The target is a DNA-binding helix-turn-helix protein from Lactobacillales.

Target sequence: MSLGKSISNRIYELRLSKHLTQETLAEKAGMDVNALGRIERGQNYNIKVETLDKIINALEVDYNSFFSFQDQENNYSKIISKLSLVNDQEKILDVFDKILDIELDKNN

Starting nanobody, numbered sequentially along its chain: QVQLVESGGGLVQVGGSLRLSCVVSGSVSWLNLMGWYRQAPGKRREMVADIISSGSANYAGSVKGRFTISRDNAKKTSYLQMNNVKPEDTGVYYCRLDYGGDYWGQGTQVTVSS

This is the structural model for those sequences.
Amino acid sequence: MSLGKSISNRIYELRLSKHLTQETLAEKAGMDVNALGRIERGQNYNIKVETLDKIINALEVDYNSFFSFQDQENNYSKIISKLSLVNDQEKILDVFDKILDIELDKNN
Amino acid sequence: QVQLVESGGGLVQVGGSLRLSCVVSGSVSWLNLMGWYRQAPGKRREMVADIISSGSANYAGSVKGRFTISRDNAKKTSYLQMNNVKPEDTGVYYCRLDYGGDYWGQGTQVTVSS
Repeated sequence: MSLGKSISNRIYELRLSKHLTQETLAEKAGMDVNALGRIERGQNYNIKVETLDKIINALEVDYNSFFSFQDQENNYSKIISKLSLVNDQEKILDVFDKILDIELDKNN
Repeated sequence: QVQLVESGGGLVQVGGSLRLSCVVSGSVSWLNLMGWYRQAPGKRREMVADIISSGSANYAGSVKGRFTISRDNAKKTSYLQMNNVKPEDTGVYYCRLDYGGDYWGQGTQVTVSS
């Protein structure tokens, strides 16, 4: 799957998960709703980085979360996808961070 | 070709209950959003509730606690359970599907009588 298609799918996934209409997301991103629609349907993969940044900000997600595409078949993507579904991500991340601190201390 | 068909509308007494259904026909991806909007005479169409394929639901403040949206992904059907209905709930209820753009049903009339 091309990067352009992965980005288009991710915008659609996140927009739906936030219960936003295309009109509302386009307004928040300061862009034309028809242009957003073409991006989501895969009819325009030539997206300026500035335009993409406005969309990501309007979706209120960080870059790590946005670029963790669920169509990837690896453990990292699976973990991030599951994390996006939990109610208290900060608690889960805190536990993970402590587990990693323990493992990193073993290397010292 | 995607089509949406509403059913379950009709006359209901104040304080009563009614259940609306919307069946989607045609090929759609598993990830989508199904919803219900309503329009009273002389007013703009307004969102009532929506629900994504994962089951996460959102409600207008005016119906929260009284209406429940649910869906059956296998049947491609959404349900709006309307409890403790009020006269202001009267209007035409439209099924909505967001599948990379909007699809709308024909609408079904709900009339709340005193």

The structures and binding effects described here were computed rather than measured, so they are best read as plausible estimates.

## Mutant 1: position 58

Replacing binder Asn58 with Gln, in CDR2, left predicted binding essentially unchanged. Either amide rested against target His19, suggesting that this contact tolerated an extra methylene group. The starting design remained the template, the best design so far on which each new mutant was built.

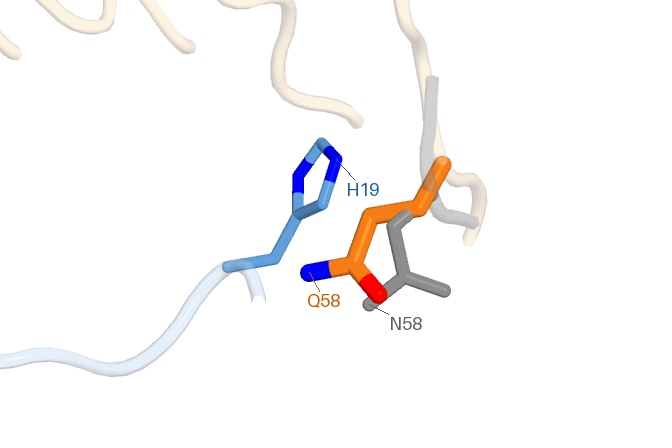
Asn58 to Gln beside target His19, with the old side chain in gray, the new one in orange and the target in blue. Each close-up shows one of several predicted models, with close polar atoms joined by dashes; the description keeps to bonds found in a majority of the models.

## Mutant 2: positions 33 and 100

Leu33 to Trp in CDR1, with Gly100 to Trp in CDR3, came out far behind in the prediction. In the template, Leu33 lay against target Leu16, and the Gly100 backbone hydrogen-bonded to target Gln22. The mutant could not be placed reliably on the target. Either bulky indole may have crowded the interface, and neither was kept.

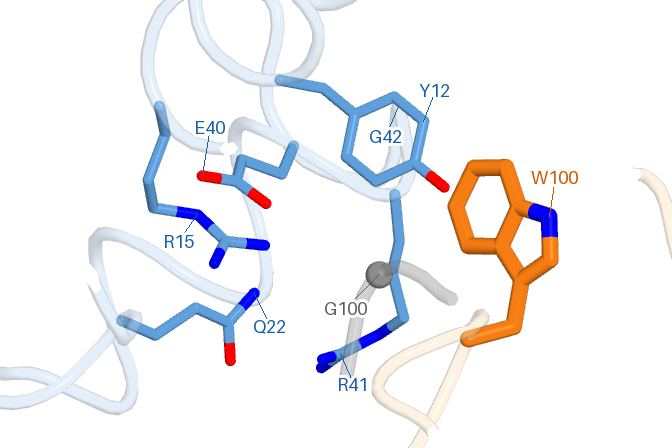
Gly100 to Trp, overlaid on the template's pose near target Tyr12, Gln22, Glu40 and Arg41.

## Mutant 3: positions 32 and 50

Combining Asn32 to Ser in CDR1 with Asp50 to Asn in CDR2 gave a much poorer predicted binder. Asn32 had only grazed target Tyr12 and Leu16, whereas Asp50 had hydrogen-bonded to target His19. A neutral amide might partner that histidine less well than a carboxylate, but the mutant's position was uncertain and the two replacements could not be judged separately.

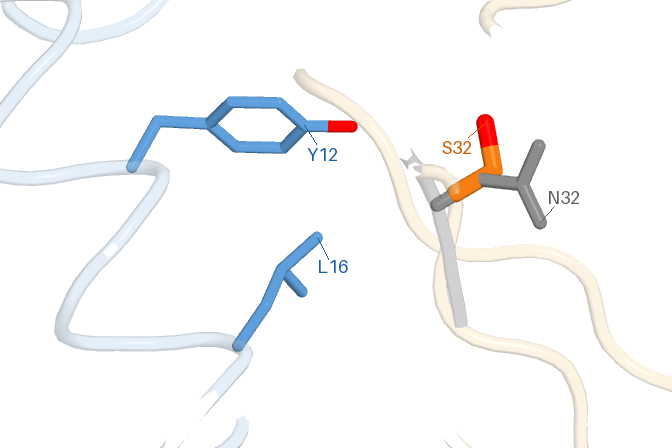
Asn32 to Ser, overlaid on the template's pose near target Tyr12 and Leu16.

## Mutant 4: position 101

Gly101 to Pro, in CDR3, was predicted to impair binding severely. The glycine had made only marginal contact with target Gln22, yet no dependable complex emerged with proline. Proline restricts the backbone far more than glycine does, so it may have distorted the loop that carried the contacts of binder Asp98 and Gly100.

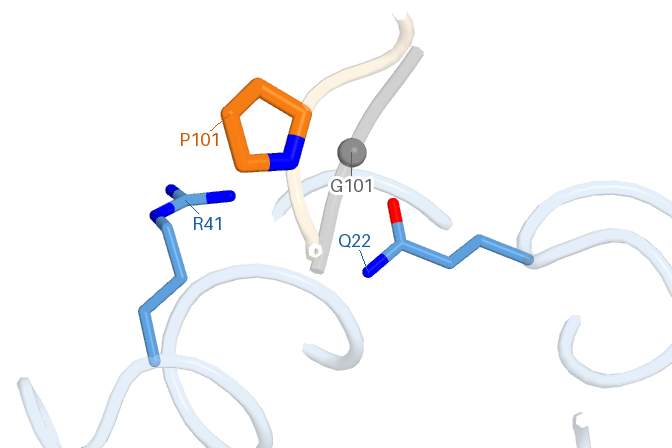
Gly101 to Pro, superimposed on the template beside target Gln22 and Arg41.

## Mutant 5: positions 58 and 96

The pairing of Asn58 to His in CDR2 and Arg96 to Leu in CDR3 fell far behind in the prediction. Asn58 had leaned on target His19, and Arg96 had sat close to target Arg15. Although leucine removed a potentially repulsive positive charge, the binding arrangement became uncertain. The template's contacts did not explain the loss.

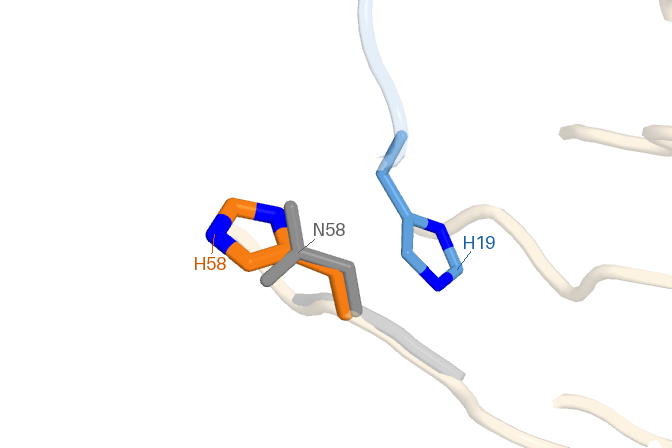
Asn58 to His, superimposed on the template beside target His19.

## Mutant 6: positions 52 and 56

Two CDR2 replacements, Ile52 to Tyr and Ser56 to Gln, made a far poorer predicted binder. Ile52 had supplied a hydrophobic contact with target Leu16, and Ser56 a hydrogen bond to target His19. Both new side chains were longer and may have overshot those partners, though there was no trustworthy structure to confirm this.

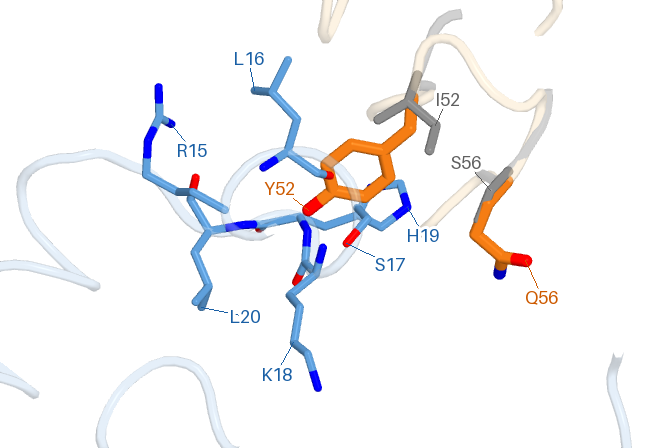
Ile52 to Tyr and Ser56 to Gln, overlaid on the template's pose along target Arg15 through Leu20.

## Mutant 7: positions 100 and 101

Gly100 to Ser with Gly101 to Asp was predicted to weaken binding greatly. Both CDR3 glycines had met target Gln22, the first through a backbone hydrogen bond and the second only faintly. The mutant found no convincing placement. As with proline earlier, losing Gly101 may have disturbed the loop, although the serine could also have contributed.

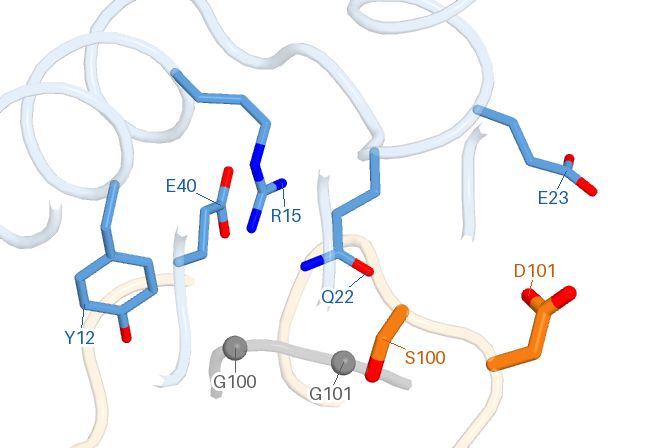
Gly100 to Ser and Gly101 to Asp, superimposed on the template near target Tyr12, Arg15, Gln22, Glu23 and Glu40.

## Mutant 8: position 32

On its own, Asn32 to Leu put the design far behind in the prediction. The asparagine's slight contacts with target Tyr12 and Leu16 did not account for so large an effect, and the leucine's contacts could not be established. One possibility was that the polar amide helped to shape CDR1, positioning binder Leu31 and Leu33 on either side of it.

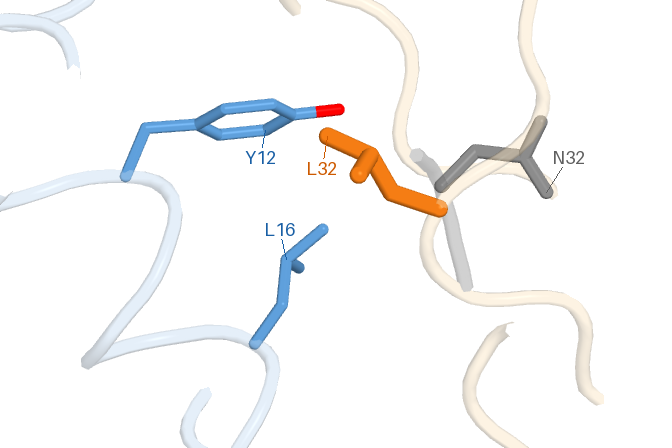
Asn32 to Leu, overlaid on the template's pose near target Tyr12 and Leu16.

## Mutant 9: position 96

A much poorer predicted binder resulted from Arg96 to Gly. Removing the positive charge near target Arg15 again left the complex ill defined, this time with no accompanying replacement. The arginine may have supported the binder's own loop structure enough to outweigh any repulsion, so an apparent charge conflict was a poor guide here.

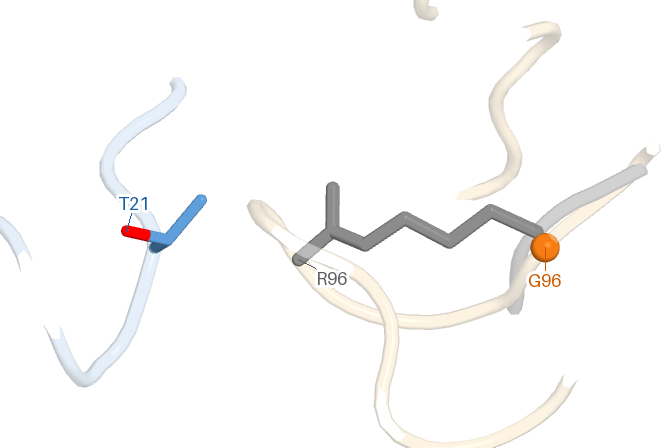
Arg96 to Gly, superimposed on the template near target Thr21.

## Mutant 10: positions 32 and 56

Asn32 to Ser together with Ser56 to Arg was predicted to impair binding sharply. The pair altered the light CDR1 contact with target Tyr12 and Leu16 and removed the hydroxyl that had bonded to target His19. No reliable new contacts could be assigned. Every mutant lacking Asn32 had fared badly, but the long, charged arginine was also a plausible cause.

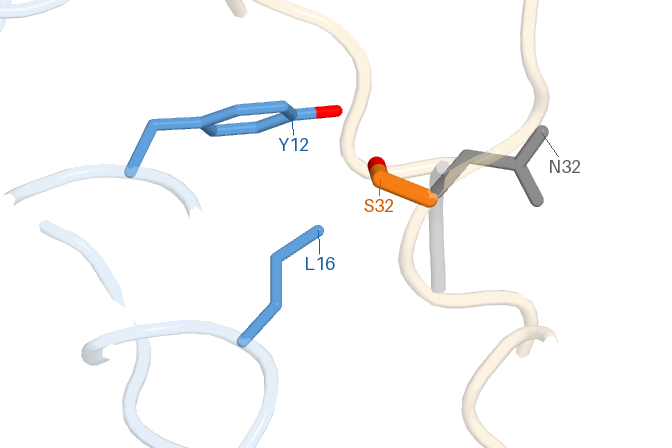
Asn32 to Ser, superimposed on the template beside target Tyr12 and Leu16.

## Mutant 11: positions 52 and 98

With Ile52 to Ser in CDR2 and Asp98 to Leu in CDR3, the design came out far behind in the prediction. Both original residues had touched target Leu16, and Asp98 had also formed a salt bridge with target Arg15. Serine offered less hydrophobic surface and leucine could not pair with a charge. Either loss might explain why no clear binding mode emerged. The starting design was still the template.

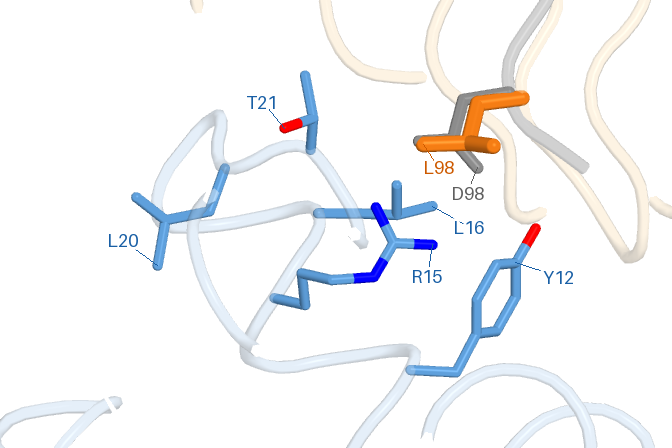
Asp98 to Leu, overlaid on the template's pose near target Tyr12, Arg15 and Leu16.

## Mutant 12: positions 28 and 57

Val28 to Ile in CDR1, with Ala57 to Thr in CDR2, was predicted to improve binding. Position 28 had no persistent target contact before or after, and threonine merely brushed target His19, as alanine had. These contacts did not explain the gain, which may have come indirectly from loop shape. Both replacements entered the template.

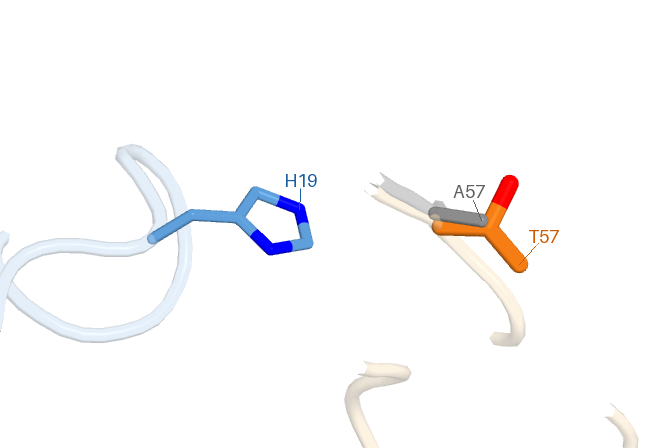
Ala57 to Thr beside target His19.

## Mutant 13: positions 33 and 57

Leu33 to Tyr and Thr57 to Tyr gave a far poorer predicted binder than the new template. Leu33 had pressed against target Leu16, while Thr57 had skimmed target His19. The mutant's placement was unresolved, and it was dropped. Both aromatic replacements at position 33 had accompanied large losses, suggesting limited room, although neither was tested alone.

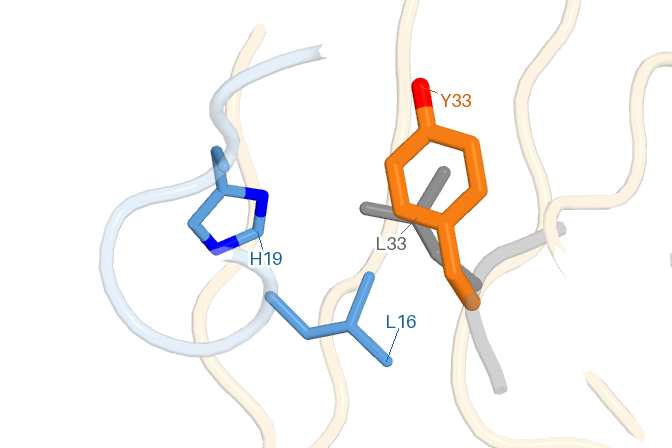
Leu33 to Tyr, superimposed on the template beside target Leu16 and His19.

## Mutant 14: positions 30 and 100

Trp30 to Ile in CDR1, with Gly100 to Arg in CDR3, came out far ahead in the prediction. Neither residue at position 30 engaged the target consistently. In the current template, the Gly100 backbone had hydrogen-bonded to target Gln22 and Arg41.

Arg100 kept the bond to Gln22, though not that to Arg41. It also lay against target Tyr12 and Glu40 and hydrogen-bonded to target Asn9 and the Glu40 backbone. Arginine's long stem and polar tip appeared to reach a surface that glycine could not. This made it the likelier source of the gain, although Ile30 could have contributed. Both replacements were carried forward.

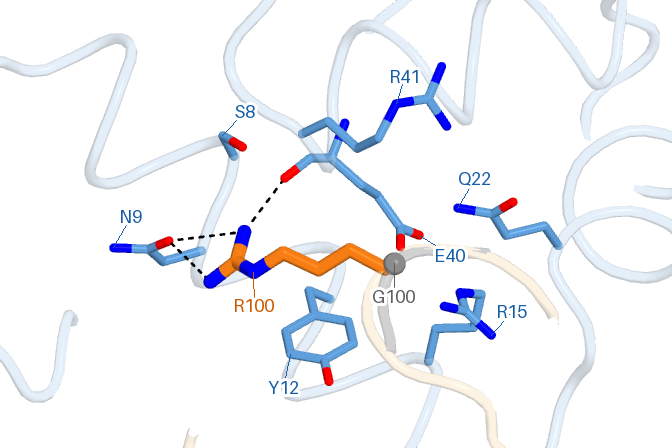
Gly100 to Arg among target Asn9, Tyr12, Gln22, Glu40 and Arg41.

## Mutant 15: position 99

Tyr99 to Asp, in CDR3, produced a better predicted binder. Both side chains made only glancing contact with target Tyr12, and the differences appeared elsewhere. Binder Ile52 now reached target Ser17, while Arg100 settled against target Arg41 and regained its backbone hydrogen bond to that residue. The smaller, acidic side chain may have let the binder seat more closely. This mutant became the template.

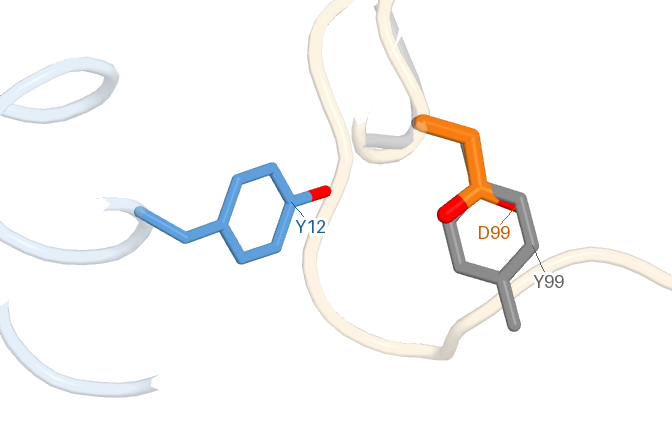
Tyr99 to Asp beside target Tyr12.

## Mutant 16: position 100

Arg100 to Tyr was predicted to impair binding heavily. The arginine had linked target Asn9, Tyr12, Gln22, Glu40 and Arg41, whereas the tyrosine mutant had no well-defined place on the target. A rigid, neutral ring presumably could not reproduce arginine's reach and hydrogen bonding. This single replacement supported a role for Arg100 itself, which was retained.

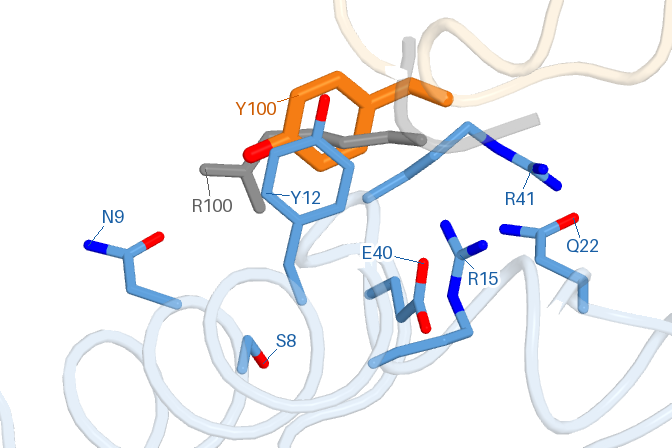
Arg100 to Tyr, overlaid on the template's pose among target Asn9, Tyr12, Gln22, Glu40 and Arg41.

## The resulting design

The best design overall was mutant 15, a far better predicted binder than the start, with a confidently modelled interface. It carried Val28 to Ile, Trp30 to Ile, Ala57 to Thr, Tyr99 to Asp and Gly100 to Arg.

Final sequence: QVQLVESGGGLVQVGGSLRLSCVVSGSISILNLMGWYRQAPGKRREMVADIISSGSTNYAGSVKGRFTISRDNAKKTSYLQMNNVKPEDTGVYYCRLDDRGDYWGQGTQVTVSS

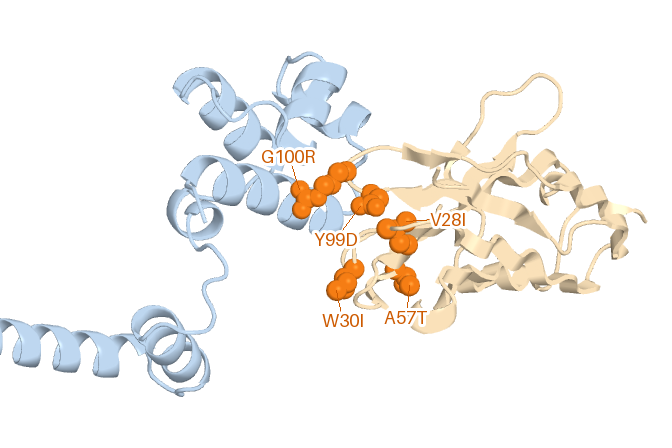
The final complex, with the target in pale blue, the binder in pale orange and side chains that differ from the start as orange spheres.

The predictions favored aliphatic side chains at binder positions 31, 33 and 52, gathered around target Leu16. Leu31, which was never varied, also contacted target Tyr12 and Glu13 and made a backbone hydrogen bond to Tyr12. Compact polar residues at binder positions 50 and 56 hydrogen-bonded to target His19, with either Asn or Gln alongside at 58. In CDR3, the favored design paired Asp98 with target Arg15 and extended Arg100 toward target Asn9, Tyr12 and Glu40, with Asp preferred over Tyr at 99.

The predictions also favored keeping binder Asn32, Arg96 and Gly101, although their target contacts looked minor or even unfavorable. They argued against tyrosine at 100 and, less firmly because the evidence came from paired replacements, against aromatic rings at 33, longer side chains at 56, and giving up Asp50, Ile52 or Asp98.